Mutating a minibinder against a bacterial deaminase-reductase domain protein

The target is a bacterial bifunctional deaminase-reductase C-terminal domain-containing protein: MRKISLFIAMSLDGYIADSKGSVDWLKGQGNDNENIDVYSEFVKNIDTILMGWNTYHQVVTELSPKEWVYNDFTTYVITHNEQTSSEKIRFVNMDPAYLIKSLKQKSGKDIWICGGANLIQQLVNEDLIDCYYITIVPILLGAGIRLFENAKQEIRLRLIHTRSYNGMTDLIYERLDNAIILS

The starting design is a 68-residue minibinder: DDELLTDEEIDEFIRIFGRYGEYGLLYMRKLLSKMPEERVEEIAERFKEKNPPLYRLAKAVLEEAKER

Predicted structure:
């Protein structure tokens, strides 16, 4: 079954951006003895991206106006705005949870939740993320945009892998599949 | 040699890109925009197969610079 994967970095105290929405703090400690291309490995099993409208709009207006940067994937943009879809970019006006359930009924590779923060927080709180690939950056920000907010429920996770390099810590957790036990 | 990235610069780009969603893309564009075009071209070629979004971002920076 297709997995819903989060792939993102945060400060040690849980922020994905500072109070100004900046990511200038995304740095290691300057010792790069271990060079790992984790992006290439992560995306090998991804064919689909899910994002919110604000993230989409920022990419097409500020980052890459001539060619969609994620053209290797099918992208679903959740929005109330009427937009014309293409083969690669599909605009949908629906509950993200319903979209995810629909996508999981189809064959394909895994789905990358690309952002922004509000969409990620909603999917976490609804327990819809299957895999959490979190990189912890060696900084305490003290304020900013949180990756995780107060959850409505406890979500149990299983540690799959951890590694460290250059002051960064990668944590890979999977959702603990205990639905049978709970019934 | 101004035409070659240091190993540290390459590793920093790899660590930053892809892990930070939209925020990472914005930061990477800022860094690439401050580099000489020859270095941006080198980065683009290094990542063309392994990181096509970074390649496309680098090409967008190069296109913008040529239009000035």
């Amino acid at each position: 079954m297709r997995k819903i994967s989060l792939f993102i970095a945060m400060s040690l105290d849980g922020y994905i951006a500072d109070s100004k929405g900046s990511v200038d703090w995304l740095k290691g400690q300057g010792n790069d003895n271990e060079n790992i291309d984790v992006y290439s490995e992560f995306v090998k099993n991804i064919d689909t991206i899910l994002m919110g409208w604000n993230t989409y709009h920022q990419v097409v207006t500020e980052l890459s106006p001539k060619e969609w940067v994620y053209n290797d994937f099918t992208t679903y943009v959740i929005t109330h705005n009427e937009q014309t879809s293409s083969e690669k970019i599909r605009f949908v006006n629906m509950d993200p949870a319903y979209l995810i359930k629909s996508l999981k009924q189809k064959s394909g590779k895994d789905i990358w939740i690309c952002g922004g923060a509000n969409l990620i927080q909603q999917l976490v709180n609804e327990d819809l993320i299957d895999c959490y690939y979190i990189t912890i950056v060696p900084i305490l920000l003290g304020a900013g945009i949180r990756l995780f907010e107060n959850a409505k429920q406890e979500i149990r996770l299983r540690l799959i892998h951890t590694r460290s390099y250059n002051g960064m810590t990668d944590l890979i957790y999977e959702r603990l599949d205990n639905a049978i036990i709970l019934s | 040699d101004d035409e070659l990235l240091t190993d540290e610069e390459i590793d920093e780009f790899i660590r930053i890109f892809g892990r930070y969603g939209e925020y990472g893309l914005l930061y990477m564009r800022k860094l690439l925009s401050k580099m000489p075009e020859e270095r941006v071209e080198e980065i683009a070629e290094r990542f063309k197969e392994k990181n096509p979004p970074l390649y496309r971002l680098a090409k967008a920076v190069l296109e913008e610079a040529k239009e000035r």

The site combines loops, short helical stretches and a few strand residues. At the start, the loop after the binder's first helix reaches the target's Phe7 and Ala9. Its second helix lies against the target's Val23, Thr55 and Leu63, and its fourth follows the target loop from Ser64 to Asp72. All structures and binding outcomes here are computed, not measured.

Mutant 1. The predicted verdict on Arg15Val + Leu26Arg is improved binding over the starting design. Binder position 15, in the first helix, moves from the target's Tyr165 to Asn35. In the second helix, Arg26 keeps leucine's contact with the target's Leu63 while adding a hydrogen bond to Gln58 and a salt bridge to Glu62. Arginine plausibly suits this partly greasy, partly acidic patch, though either mutation could explain the gain. Both are carried forward.

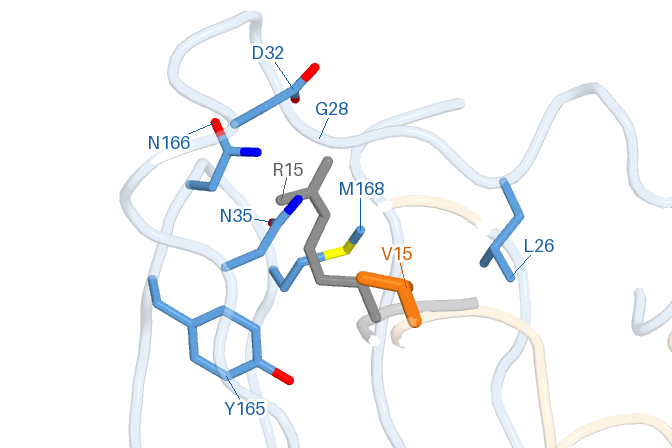
Arg15Val near the target's Asn35 and Tyr165, with the old side chain gray, the new one orange and target residues blue. The close-ups each come from a single predicted structure, whose polar contacts are dashed; some don't hold up in repeat predictions, and the text doesn't count them.

Mutant 2. With Ile16Leu + Arg19Gln, predicted affinity rises. Leu16 gives up isoleucine's packing on the target's Leu26 and only grazes Val38, Tyr165 and Met168. In the binder's loop, Gln19 still lies against the target's Phe7, Ile8 and Ala9, but trades a hydrogen bond to Tyr165 for one to Thr135 and pairs its backbone with Ala9. A neutral side chain may sit more comfortably in this largely nonpolar spot, although neither mutation is tested alone. Both stay.

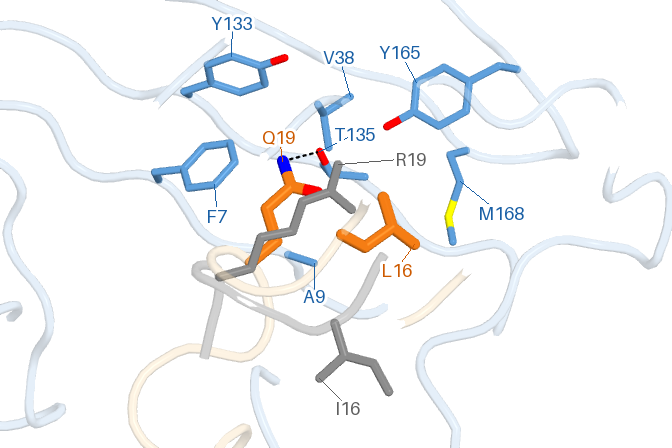
Arg19Gln and Ile16Leu with the target's Phe7, Ala9, Val38, Thr135 and Tyr165.

Mutant 3. The takeaway for Leu25Val is that predicted binding deteriorates sharply. Leu25, in the second helix, rests on the target's Tyr70. Valine touches Val59 and Leu63 instead, and the whole binder shifts. The shorter, beta-branched side chain probably cannot seat the helix in the same way, so Leu25 stays.

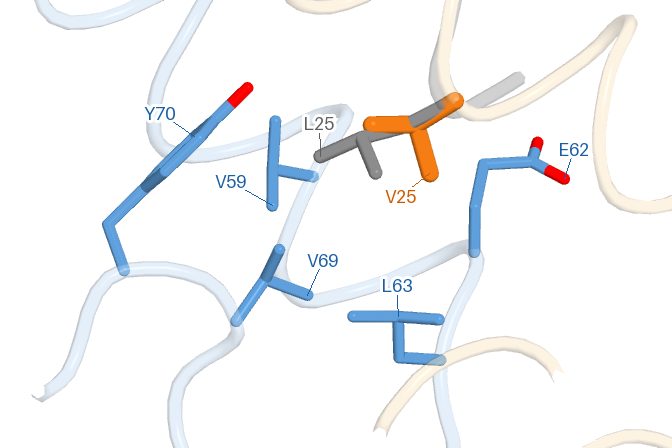
Leu25Val among the target's Val59, Leu63 and Tyr70.

Mutant 4. Val15Arg + Leu25Ile gives a predicted loss of affinity. Val15 packs on the target's Ile36 and Asp37, with backbone hydrogen bonds to Val38 and Tyr39, whereas arginine contacts only Asn35. Ile25 retains the target's Tyr70 and adds Leu63. The lost backbone pairing is a reasonable suspect, but branching at position 25 could also cost something. Neither is kept.

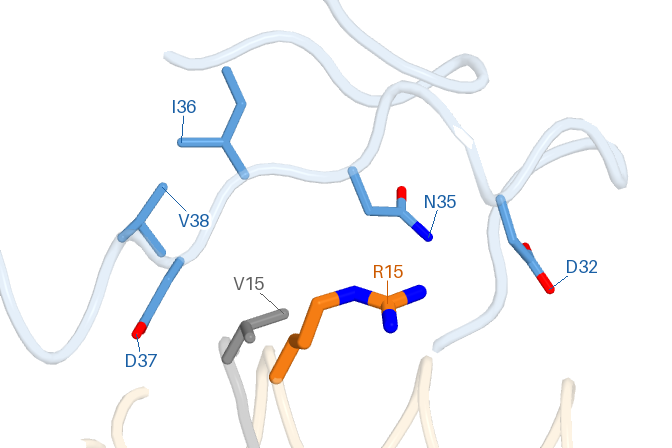
Val15Arg beside the target's Asn35, Ile36, Asp37 and Val38.

Mutant 5. If Glu8Met is tested, it is expected to fall behind the best design so far. Both side chains, early in the first helix, touch the target's Asp32, and far away the binder's Leu57 loses contact with the target's Leu63. Removing an acid next to an acid might seem helpful, and the contacts do not really explain the loss. Glu8 remains.

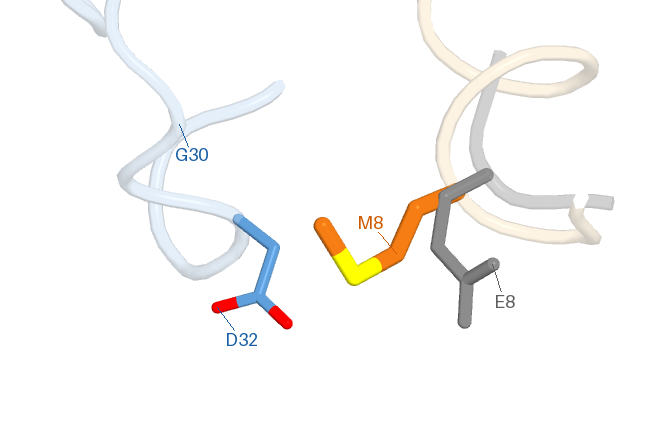
Glu8Met near the target's Gly30 and Asp32.

Mutant 6. For Glu22Lys + Glu67His, the computed verdict is weaker binding. Glu22, at the start of the second helix, touches the target's Gly116 and hydrogen-bonds to the Ala117 backbone. Lysine turns to Thr55 and Gln58, hydrogen-bonding to the latter. Near the binder's C-terminus, His67 loses the salt bridge to the target's Lys66 and finds no lasting partner. Either lost acid could be responsible, and the pair is dropped.

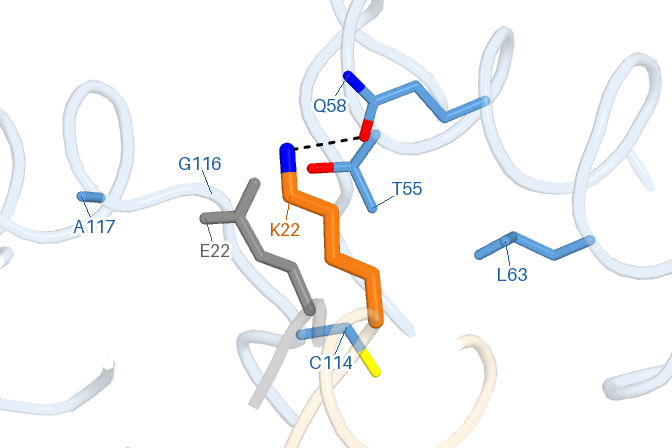
Glu22Lys with the target's Thr55, Gln58, Gly116 and Ala117.

Mutant 7. With Asn51Tyr + Arg56Met, modelled affinity falls steeply. Binder loop position 51 packs on the target's Tyr39 either way. In the fourth helix, Met56 preserves arginine's packing on the target's Glu67 and Val69, but cannot form its salt bridges to Glu67 and Asp72 or its hydrogen bond to the Val69 backbone. This acidic loop seems to need a charged partner, though the bulky tyrosine may share the blame. Both are rejected.

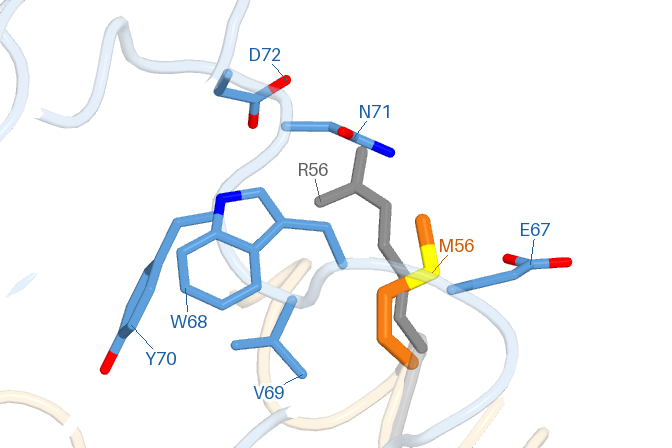
Arg56Met against the target's Glu67, Val69 and Asp72.

Mutant 8. Leu25Trp brings a marked deterioration in predicted binding. Where leucine touches the target's Tyr70, tryptophan spreads over Val59, Leu63, Val69 and Tyr70, even hydrogen-bonding to the last. Meanwhile the binder's Val15 loses its backbone bond to the target's Val38, so the large ring may be accommodated at the expense of the fit elsewhere. With valine also faring badly, shape appears to matter more here than added contact. Leucine is retained.

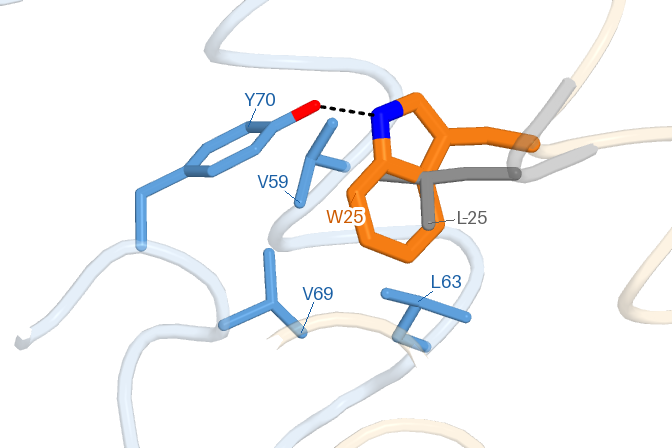
Leu25Trp among the target's Val59, Leu63, Val69 and Tyr70.

Mutant 9. The prediction for Phe17Leu is an affinity loss. From the binder's first loop, Phe17 packs against the target's Tyr39 and Tyr70, while leucine leaves them and merely brushes Val23 and Leu26. A flat aromatic ring probably fits these tyrosines better than a smaller aliphatic group. Phe17 stays.

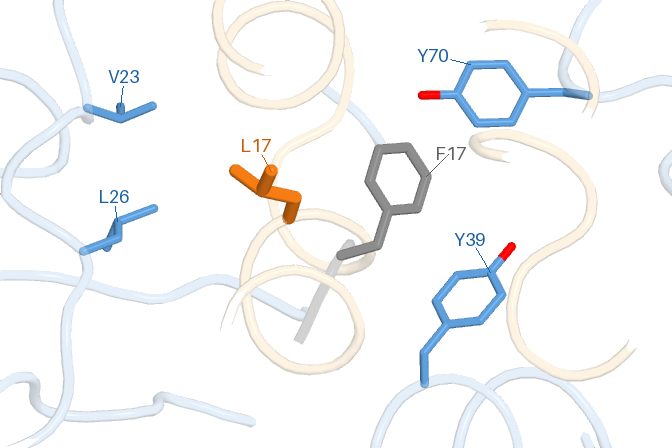
Phe17Leu with the target's Val23, Leu26, Tyr39 and Tyr70.

Mutant 10. Put to the test, Ile14Tyr + Arg56Leu is expected to finish far behind the best design so far. Position 14, in the first helix, hardly reaches the target's Tyr39 before or after. Leu56, like methionine, keeps the packing on the target's Glu67 and Val69 but loses the salt bridges and backbone hydrogen bond. The repeated pattern points to Arg56, although each replacement comes with a second mutation. This pair is discarded too.

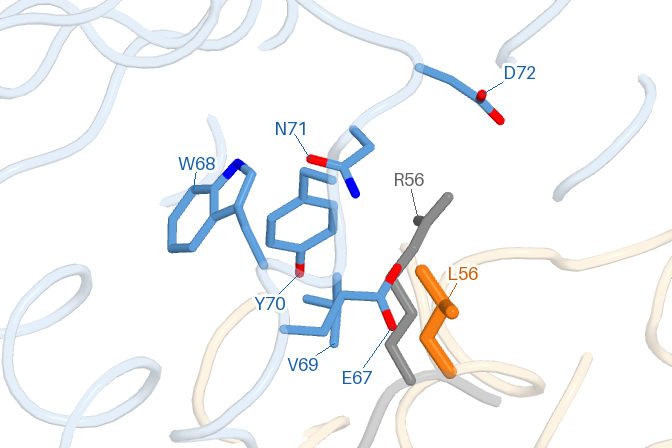
Arg56Leu beside the target's Glu67, Val69 and Asp72.

Mutant 11. The verdict on Val15Ile + Glu22His is much weaker predicted binding. Ile15 still packs on the target's Ile36 and Asp37, but without the backbone bonds to Val38 and Tyr39. His22, like lysine, leaves the target's Gly116 and Ala117 for Thr55 and Gln58. Extra bulk at 15, the missing carboxylate at 22, or both could be at fault. Neither is carried forward.

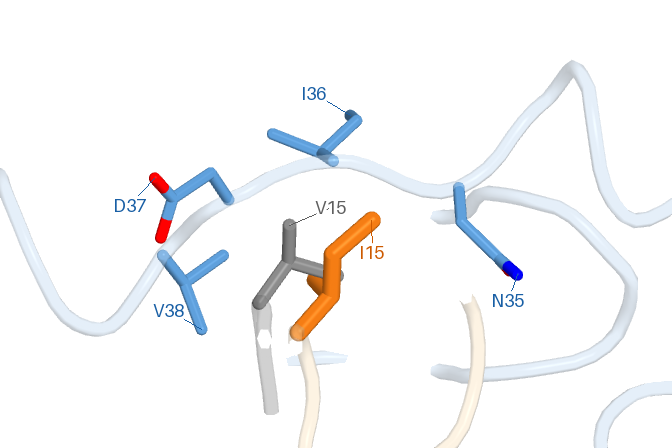
Val15Ile along the target's Asn35, Ile36, Asp37 and Val38.

Mutant 12. With Gly18Ser + Pro53Val, computed affinity drops. In the binder's loop, Gly18 only skims the target's Phe7, Tyr39 and Trp112, while serine packs on Tyr39. Val53, early in the fourth helix, touches the target's Val69 and Tyr70 just as proline does. Local contacts offer little explanation, but glycine and proline both have unusual backbone preferences, and the binder's Val15 does lose its backbone pairing. Gly18 and Pro53 remain.

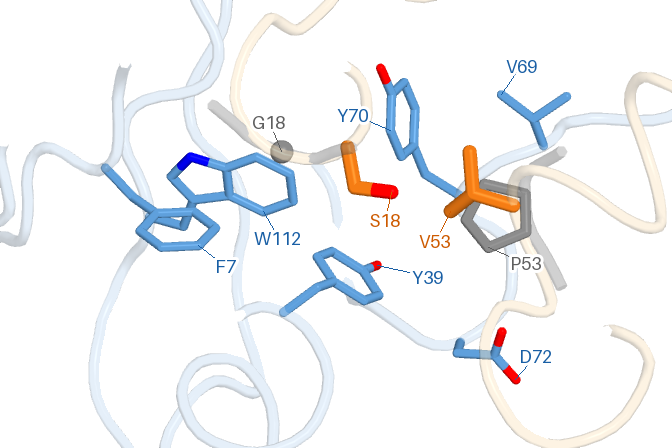
Pro53Val and Gly18Ser with the target's Phe7, Tyr39, Val69, Tyr70 and Trp112.

Mutant 13. The upshot of Glu12Asp + Glu67Ala is that predicted binding deteriorates. Asp12, in the first helix, keeps hydrogen bonds to the target's Gly28 backbone, Asn35 and Asn166, but no longer packs on Asn35. Ala67 forfeits the salt bridge to the target's Lys66. The binder's Glu8 and Asp11 also end up close to the target's Asp32, so the shorter side chain may draw the helix into a less favorable position. The two effects cannot be separated, and neither mutation is kept.

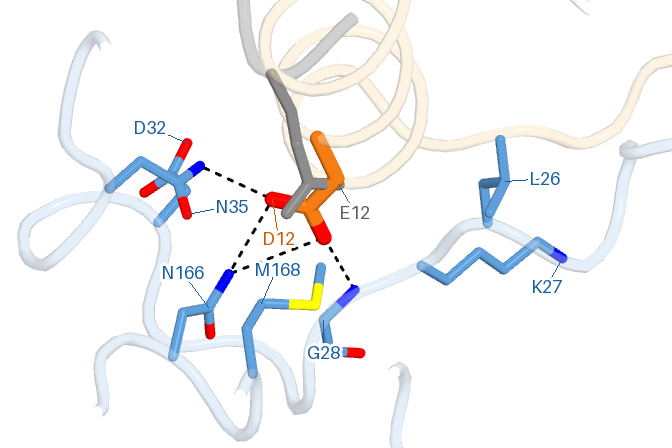
Glu12Asp near the target's Lys27, Gly28, Asp32, Asn35 and Asn166.

Mutant 14. Glu63Asp + Glu67Lys gives roughly unchanged predicted affinity. Both original glutamates, in the fourth helix, form salt bridges with the target's Lys66. Asp63 scarcely reaches it, and Lys67 puts a like charge beside it. These probably exposed ion pairs seem to contribute little, which shifts suspicion in mutants 6 and 13 toward positions 22 and 12. The best design so far is unchanged.

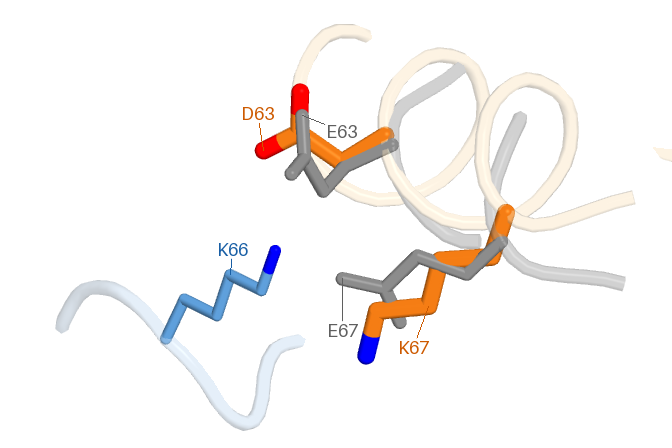
Glu67Lys and Glu63Asp beside the target's Lys66.

Mutant 15. If Ala60Ser is tested, it is predicted to come out ahead of the best design so far. Ala60, in the fourth helix, touches only the target's Ser64. Serine also packs on Lys66 and Glu67 and hydrogen-bonds to the Lys66 backbone. A small hydroxyl likely satisfies this loop's backbone without crowding it, and the gain comes even though the binder's Arg56 loses its salt bridge to the target's Glu67. Ser60 is carried forward.

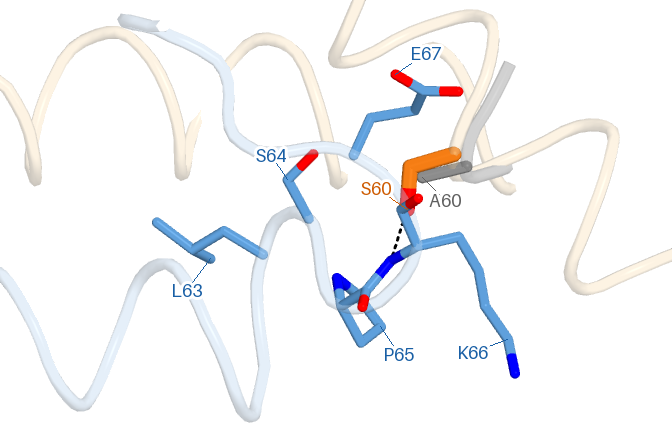
Ala60Ser against the target's Ser64, Lys66 and Glu67.

Mutant 16. For Arg26Lys, the modelled verdict is that binding holds about steady. Lysine keeps the packing on the target's Leu63 but loses the salt bridge to Glu62. That particular ion pair therefore appears dispensable, at least while a long, basic side chain remains. Arg26 is retained.

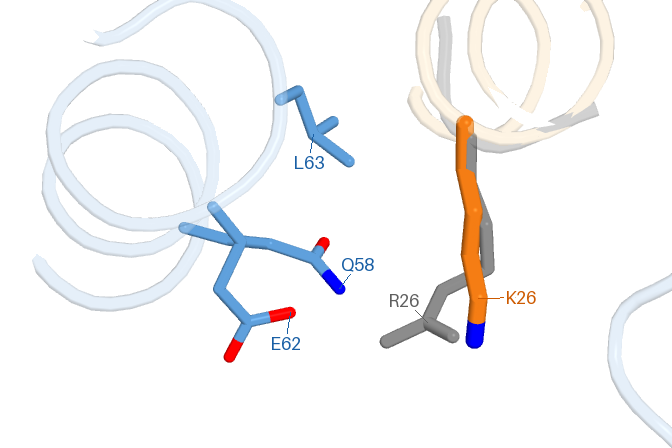
Arg26Lys with the target's Gln58, Glu62 and Leu63.

The best design overall is mutant 15, which carries Arg15Val + Ile16Leu + Arg19Gln + Leu26Arg + Ala60Ser. It is predicted to bind far better than the starting design, with a confidently modelled interface.

Its sequence is: DDELLTDEEIDEFIVLFGQYGEYGLRYMRKLLSKMPEERVEEIAERFKEKNPPLYRLAKSVLEEAKER

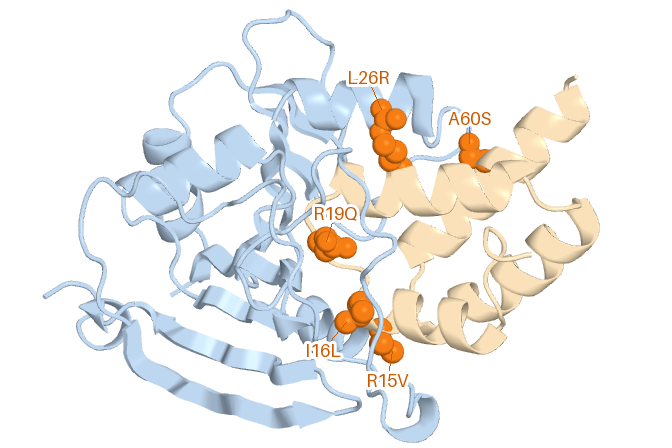
The whole final complex, with the target pale blue, the binder pale orange and side chains that differ from the start as orange spheres.

What does this target want from a binder? The predictions favor closely fitted hydrophobic groups on its Tyr39 and Tyr70. The clearest cases are leucine at binder position 25, where both valine and tryptophan are very costly, and phenylalanine at 17. Along the target's Ser64 to Asp72 loop, they favor hydrogen bonds to the backbone, from a small serine at 60 and probably from arginine at 56, which also pairs with the target's Asp72.

On evidence from paired mutations, the predictions also favor a compact valine at binder position 15 against the target's Ile36 and Asp37, leucine at 16, neutral glutamine at 19 by the target's Ile8 and Ala9, and glutamates at 12 and 22. Position 26 takes either arginine or lysine over the target's Leu63.

They argue against resizing Leu25, putting a hydrophobic residue at 56 or methionine at 8, and replacing Gly18 and Pro53 together. Salt bridges to the target's Lys66 and Glu62 look optional, and added contact is not predicted to help when it disturbs the fit of the rest of the binder.